The target was a DUF3942 domain-containing protein from Domibacillus.

Target sequence: MEEWKSLLVERVSNIITSKRTTNFEEAALLFEMRFNMLTTEIVEKDASVIKIDRYDGKGASFSILHYQLDLLKTDKAIEVRIGTESNLETIAEVRFENGFAVVEVNTVNKKHYLSEKSIDALFKKAFSVLTKE

Starting binder sequence: FEGLTEHEVEQKANALMAKLLIEAKERKDNEGYEIVVEFYKFIRKASVEEKRKLLKEVKGMSYEEVIALFERLLREAR

In silico complex, binder last:
């Protein structure tokens, strides 16, 4: 497939996912499904190192070993926090704007559609410590 | 499956759903993908014992058989 066609499919798919995601529960499910895809092979080796916690419409936590990505619903946004249980840092927010779910990364002040790609990037950052040599 | 802890059952059920979503994408089976998403919403709230039963039941099934099972269970749950 030509590169411009692949990019078109990717970008339109991200927009579709963003528009279909309308609330915390749907956003959290999307994060959870991506986390499960990320960790399938780890679960097969040792399920005890993987943890998912859900806080009934208010938050969620996705852990590999001692490192985690947390979602926290606030009045205005979903905070994305990463780190360890005792030391979490907010790195992004998910907001619902003009009918779209969007991610704003704190250090860049740039918005992206909430999508599989943007969620994978957040998980990559959360677990980058485990992949560094 | 009877020898697995509750946590292991939970994570293996999650892994099953993820593998099915991945396979549905590889097959370009949009309908199957949506069935798995809907079933995941349904099963994530289920008891550990219901998840254990599911893991036993799908063992040895083909992709098509699992999708058909999920669709049937969704219909029955209404």
């Amino acid at each position: 497939m030509e590169e411009w066609k692949s990019l078109l499919v990717e970008r339109v798919s991200n927009i579709i996912t963003s528009k279909r995601t309308t609330n915390f529960e749907e956003a959290a499910l999307l994060f959870e499904m991506r986390f499960n895809m990320l960790t399938t092979e780890i679960v097969e080796k040792d399920a005890s190192v993987i943890k998912i916690d859900r806080y009934d419409g208010k938050g969620a936590s996705f852990s590999i070993l001692h490192y985690q990505l947390d979602l926290l619903k606030t009045d205005k946004a979903i905070e994305v926090r990463i780190g360890t249980e005792s030391n979490l840092e907010t790195i992004a927010e998910v907001r619902f704007e003009n009918g779209f779910a969007v991610v704003e990364v704190n250090t860049v002040n740039k918005k992206h559609y909430l999508s599989e790609k943007s969620i994978d990037a957040l998980f990559k950052k959360a677990f980058s410590v485990l992949t560094k040599e | 499956f009877e020898g697995l802890t509750e946590h292991e059952v939970e994570q293996k059920a999650n892994a099953l759903m993820a593998k099915l979503l991945i396979e549905a994408k590889e097959r370009k089976d949009n309908e199957g993908y949506e069935i798995v998403v809907e079933f995941y919403k349904f099963i994530r709230k289920a008891s550990v014992e219901e998840k254990r039963k599911l893991l036993k039941e799908v063992k040895g099934m083909s992709y098509e058989e699992v999708i058909a099972l999920f669709e049937r269970l969704l219909r029955e749950a209404r």

All structures and binding effects were model predictions, and experiments might show otherwise.

## Candidate 1

Binder lysine 25, in the first helix, was mutated to glutamate. The lysine formed a salt bridge with target Glu116 but lay near the like charge of target Arg34. The predictions suggested that with this mutation the binder may well bind less avidly, and the starting design remained the incumbent. Glu25 paired with Arg34 instead, but its negative charge may have been unwelcome near Glu116.

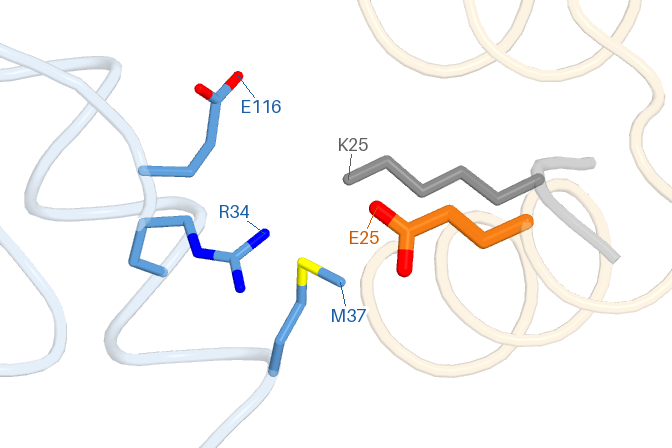
Lysine 25 to glutamate near target Arg34, Met37 and Glu116, with the old side chain gray, the new one orange and target residues blue. In every panel, a dashed line is a polar contact in that particular model; a bond that most other predictions lack is treated as absent in the text.

## Candidate 2

Alanine 18 was mutated to leucine and leucine 21 to isoleucine. In the first helix, Ala18 rested against target Asn36 and Met37, and Leu21 against target Met33 and Met37. Binding was predicted to be severely compromised, and the pair was discarded. The binder could not be placed reliably on the target. Added bulk at 18 or altered branching at 21 may have spoiled a close fit.

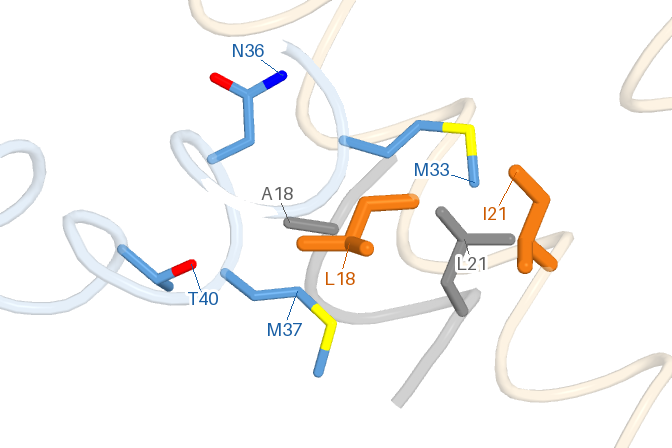
Alanine 18 to leucine and leucine 21 to isoleucine, with target Met33, Asn36 and Met37.

## Candidate 3

In the second helix, tyrosine 40 was mutated to leucine and arginine 44 to lysine. Tyr40 lay against target Leu29, Glu32 and Met33 and hydrogen-bonded to Glu32 and Asn36. Arg44 formed a salt bridge with target Glu32 and touched the like-charged Arg54. Relative to the incumbent, the pair seemed to strongly disfavor modelled complex formation and was dropped. Lys44 kept the salt bridge, whereas Leu40 touched only Met33. The lost hydrogen bonds offered a plausible explanation, although neither mutation was tested alone.

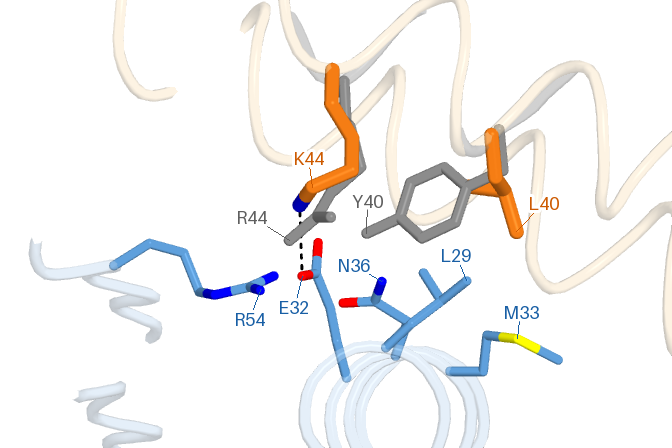
Tyrosine 40 to leucine and arginine 44 to lysine, with target Leu29, Glu32, Met33, Asn36 and Arg54.

## Candidate 4

Lysine 12, which only grazed target Val43 from the first helix, was mutated to histidine. The variant was essentially no different from the incumbent in predicted binding and was not retained. His12 settled against Val43, but this peripheral contact apparently added little.

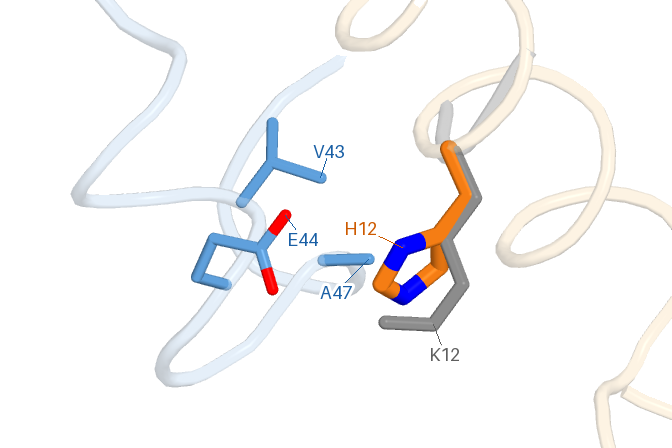
Lysine 12 to histidine, with target Val43, Glu44 and Ala47.

## Candidate 5

Lysine 25, which lay near target Arg34 and paired with target Glu116, was mutated to glutamine. Computed affinity was similar to that of the incumbent, which was kept. Gln25 merely brushed target Arg34 and Met37. Removing an attraction and a repulsion together may have balanced out, suggesting that the earlier glutamate suffered from more than the loss of the Glu116 salt bridge.

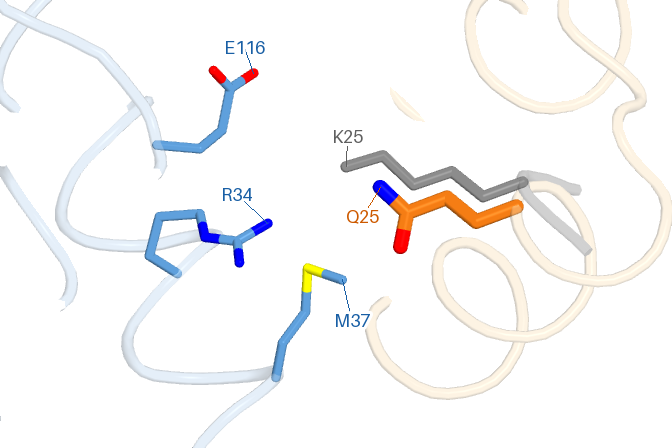
Lysine 25 to glutamine, with target Arg34, Met37 and Glu116.

## Candidate 6

Arginine 44, which paired with target Glu32 and lay against target Arg54, was mutated to asparagine. The variant's modelled grip was looser than before, and it was set aside. Asn44 hydrogen-bonded to Arg54, but the salt bridge disappeared, as did the contact of binder Val37 with target Met33. Pairing with Glu32 probably mattered more than relieving the repulsion from Arg54.

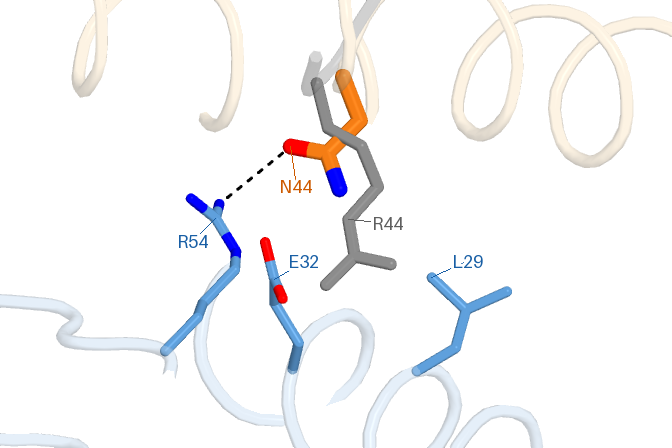
Arginine 44 to asparagine, with target Leu29, Glu32 and Arg54.

## Candidate 7

Histidine 7, early in the first helix, was mutated to methionine. Its side chain hydrogen-bonded to the backbone of target Ala47 and Ile50, where a helix gives way to a strand. The mutated binder was expected to bind far less avidly and was rejected. Met7 made no lasting contact, and binder Arg44 stopped touching target Arg54. Binder Gln11 took up hydrogen bonds to the same backbone, but apparently could not replace the histidine as an anchor.

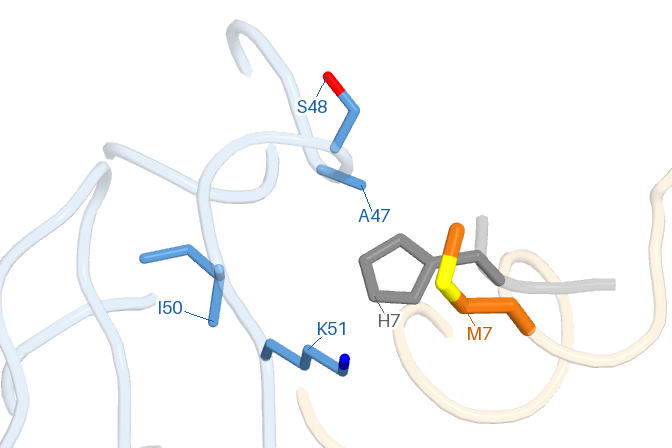
Histidine 7 to methionine, with target Ala47, Ser48, Ile50 and Lys51.

## Candidate 8

Glutamate 2, in a loop, was mutated to aspartate, and alanine 68, in the fourth helix, to valine. Neither original residue consistently touched the target. The predictions left binding essentially untouched, and the incumbent stood. Both replacements also stayed clear of the interface, which probably explained their neutrality. Binder Arg44 no longer rested on target Arg54, at no evident cost.

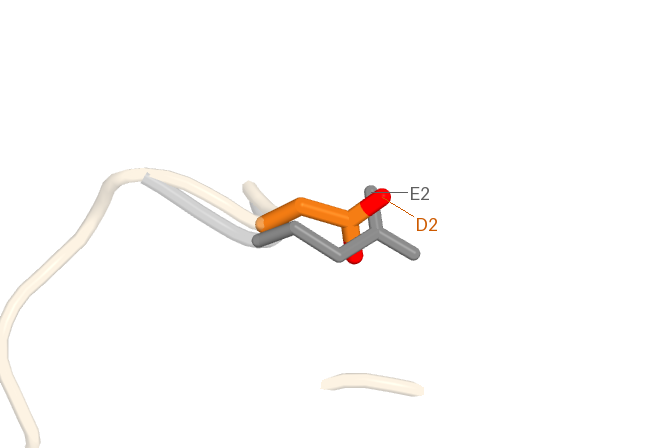
Glutamate 2 to aspartate, with no target residue near enough to be drawn.

## Candidate 9

Glutamate 8, which lay against target Ala47 from the first helix, was mutated to tyrosine. Relative to the incumbent, this seemed to strongly disfavor complex formation in the predictions, and it was not carried forward. Tyr8 still touched Ala47, so the contacts did not explain the result.

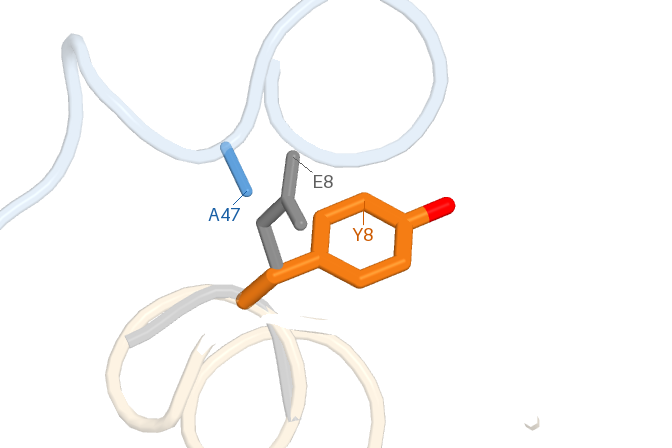
Glutamate 8 to tyrosine, with target Ala47.

## Candidate 10

Lysine 19, in the first helix, was mutated to aspartate. The lysine lay along target Thr40 and formed a salt bridge with target Glu44. The variant was predicted to be a weaker binder than the incumbent and was discarded. Asp19 scarcely reached Thr40 and lost the salt bridge. A short, acidic side chain was probably a poor match for a site that offered a carboxylate.

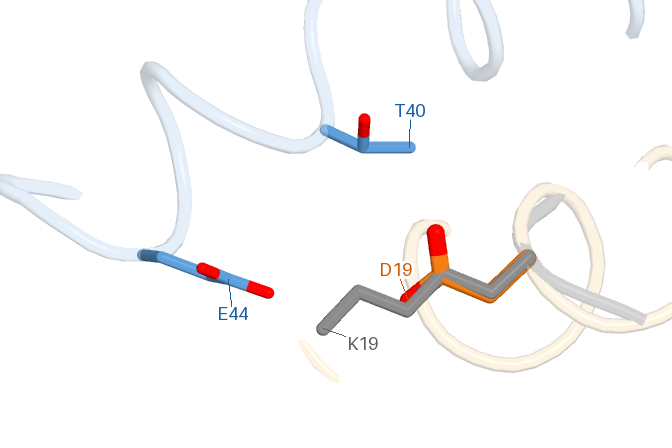
Lysine 19 to aspartate, with target Thr40 and Glu44.

## Candidate 11

Alanine 18 was mutated to isoleucine and lysine 25 to arginine. Ala18 touched target Asn36 and Met37, while Lys25 paired with target Glu116 near Arg34. Computed affinity was much lower than the incumbent's, and both mutations were dropped. No dependable binding arrangement emerged. As in candidate 2, position 18 had been enlarged, hinting at crowding, although a second mutation confounded each case.

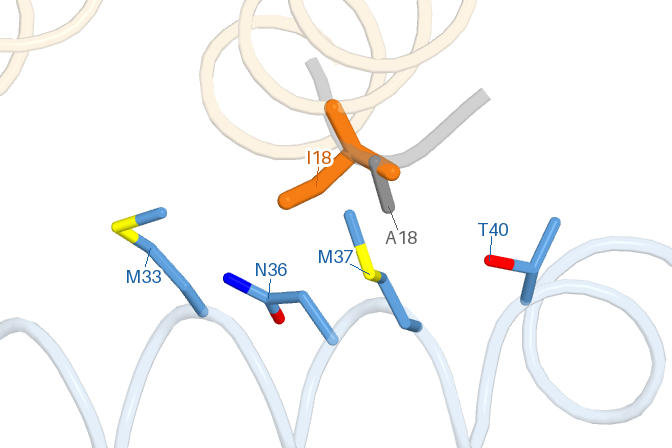
Alanine 18 to isoleucine, with target Met33, Asn36, Met37 and Thr40.

## Candidate 12

Histidine 7 was mutated to arginine and lysine 41 to aspartate. His7 hydrogen-bonded to the backbone of target Ala47 and Ile50, and Lys41, in the second helix, touched target Leu29. The modelled grip was much looser than before, so the incumbent was kept. Arg7 only skimmed target Ala47, Ser48 and Ile50, while Asp41 still met Leu29. Binder Gln11 lost contact with target Val43, and binder Tyr40 lost its hydrogen bond to target Glu32. The result was consistent with a need for histidine at 7, but Asp41 may have contributed.

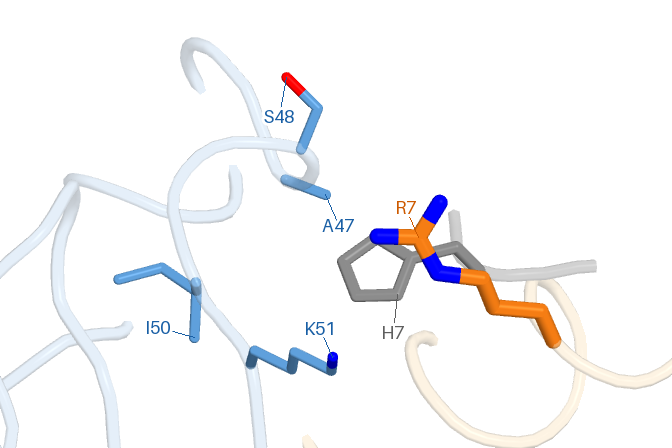
Histidine 7 to arginine, with target Ala47, Ser48, Ile50 and Lys51.

## Candidate 13

Glutamine 11, in the first helix, was mutated to tryptophan. The glutamine sat against a nonpolar patch formed by target Val43, Ala47 and Ile50. With tryptophan, the binder was predicted to bind far less avidly, and the mutation was rejected. Trp11 covered the patch and also reached target Lys51 and Ile52, but binder His7 lost its hydrogen bond to Ile50. The bulky ring may have gained surface by disturbing that anchor.

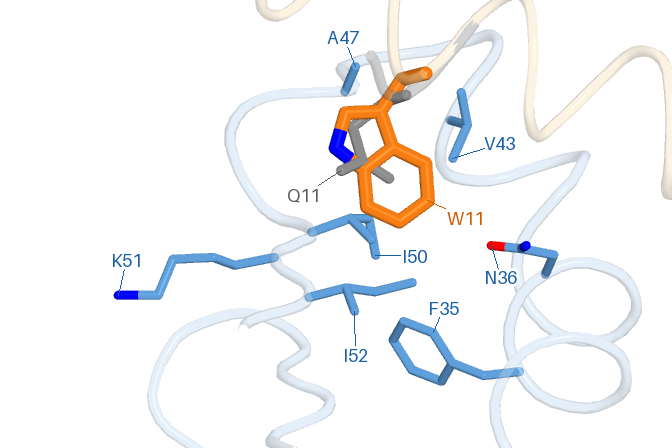
Glutamine 11 to tryptophan, with target Val43, Ala47, Ile50, Lys51 and Ile52.

## Candidate 14

Tyrosine 40, which touched target Leu29, Glu32 and Met33 and hydrogen-bonded to Glu32 and Asn36, was mutated to glutamine. By prediction, binding would probably be severely compromised, and the tyrosine was kept. Gln40 touched only Leu29. Like leucine before it, glutamine apparently could not stand in for a broad ring tipped with a hydroxyl.

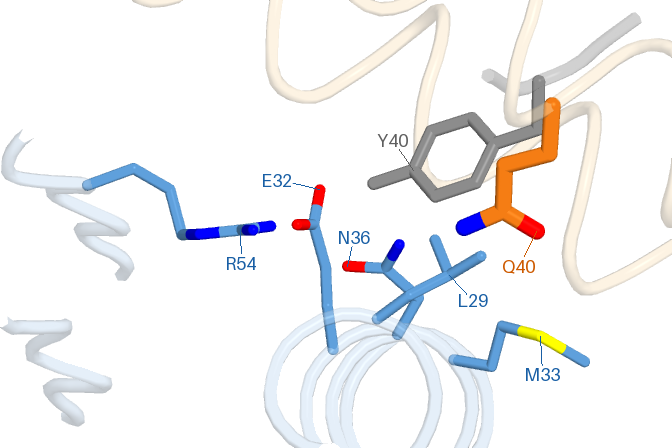
Tyrosine 40 to glutamine, with target Leu29, Glu32, Met33, Asn36 and Arg54.

## Candidate 15

Glutamine 11 was mutated to methionine and alanine 68 to valine. Gln11 lay against target Val43, Ala47 and Ile50, whereas Ala68 was off the interface. Relative to the incumbent, the pair seemed to favor modelled complex formation, and this candidate became the new incumbent. Met11 occupied the same patch, Val68 made no sustained contact, and binder His7 gained a contact with Ala47. Methionine, nonpolar yet slimmer and more flexible than tryptophan, plausibly suited the patch. Val68 had appeared in the neutral candidate 8, but neither mutation was tested alone.

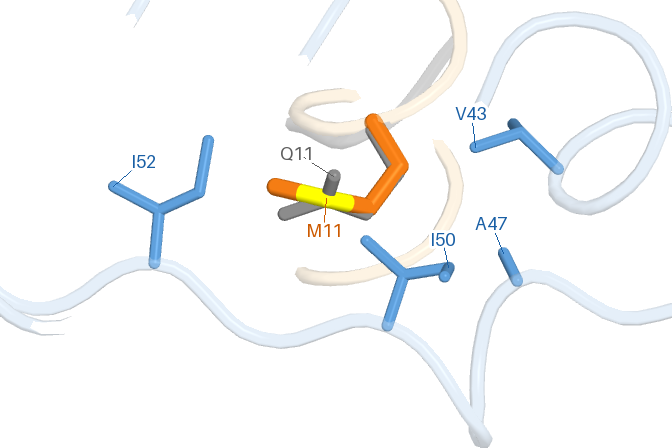
Glutamine 11 to methionine, with target Val43, Ala47, Ile50 and Ile52.

## Candidate 16

Asparagine 14, in the first helix, was mutated to serine, and valine 37, in the second, to isoleucine. They touched target Asn36 and Met33, respectively. The variant was predicted to be a weaker binder than the incumbent and was not retained. Both contacts became faint, although binder Met11 reached target Ile52 and binder Arg44 reached target Leu29. A poorer fit at either mutated site could have accounted for the decline.

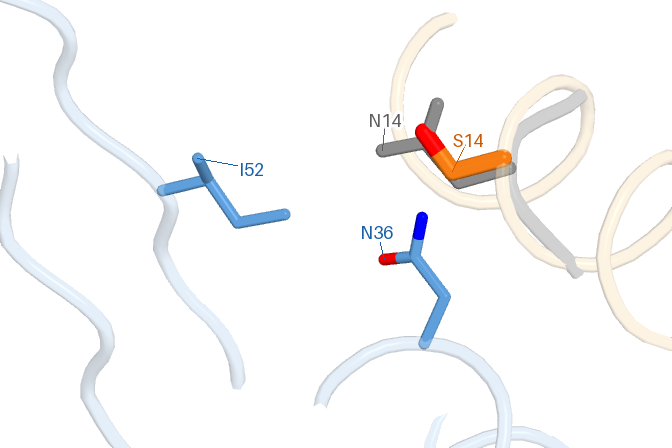
Asparagine 14 to serine, with target Asn36 and Ile52.

## Candidate 17

Alanine 18, which rested against target Asn36 and Met37, was mutated to glycine. Computed affinity was higher than the incumbent's, and the mutation was adopted. Gly18 made only glancing contact with target Asn36, Met37 and Thr40. Relative to the incumbent, binder Glu8, Ala15 and Lys25 gained contacts with target Ala47, Val43 and Met37, respectively, while His7 lost its packing against Ala47. Glycine usually destabilizes helices, but removing the methyl group may have let this one sit closer, consistent with the poor showing of candidates carrying larger residues here.

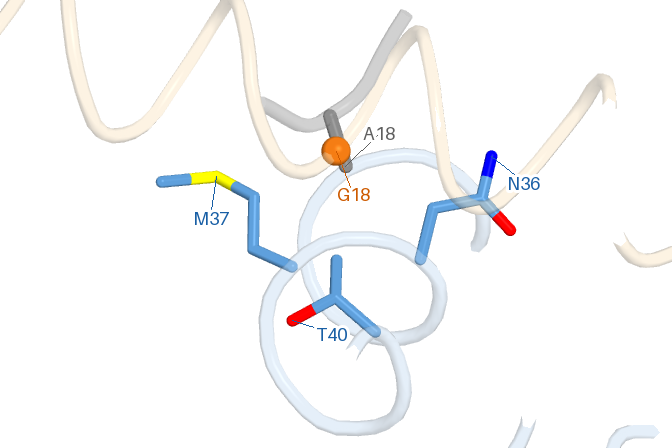
Alanine 18 to glycine, with target Asn36, Met37 and Thr40.

## Final design and target preferences

The best design combined glutamine 11 to methionine, alanine 18 to glycine and alanine 68 to valine. It was predicted to bind far better than the starting design, with a confidently modelled interface.

Final binder sequence: FEGLTEHEVEMKANALMGKLLIEAKERKDNEGYEIVVEFYKFIRKASVEEKRKLLKEVKGMSYEEVIVLFERLLREAR

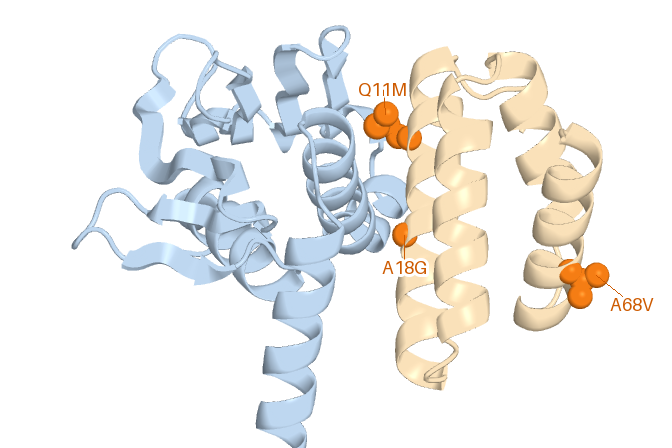
The final complex, with the target pale blue, the binder pale orange and side chains differing from the start as orange spheres.

In the binder's first helix, the predictions favored histidine at 7 for the backbone of target Ala47 and Ile50, and minimal bulk at 18. They also favored a flexible nonpolar residue at 11, against target Val43, Ala47 and Ile50, with the caveat that methionine arrived alongside Val68. Lysine suited position 19, opposite target Glu44, while position 25 accepted lysine or glutamine. Binder Leu21, Ile22 and Val37 supplied nonpolar cover for target Met33 and Met37, though their individual contributions were not isolated.

In the second helix, the predictions favored tyrosine at 40, for both packing and hydrogen bonds to target Glu32 and Asn36, and a long basic side chain at 44 to pair with Glu32. They argued against large aromatics at 8 or 11, acidic residues at 19 or 25, replacement of His7 or Tyr40, and probably any enlargement at 18.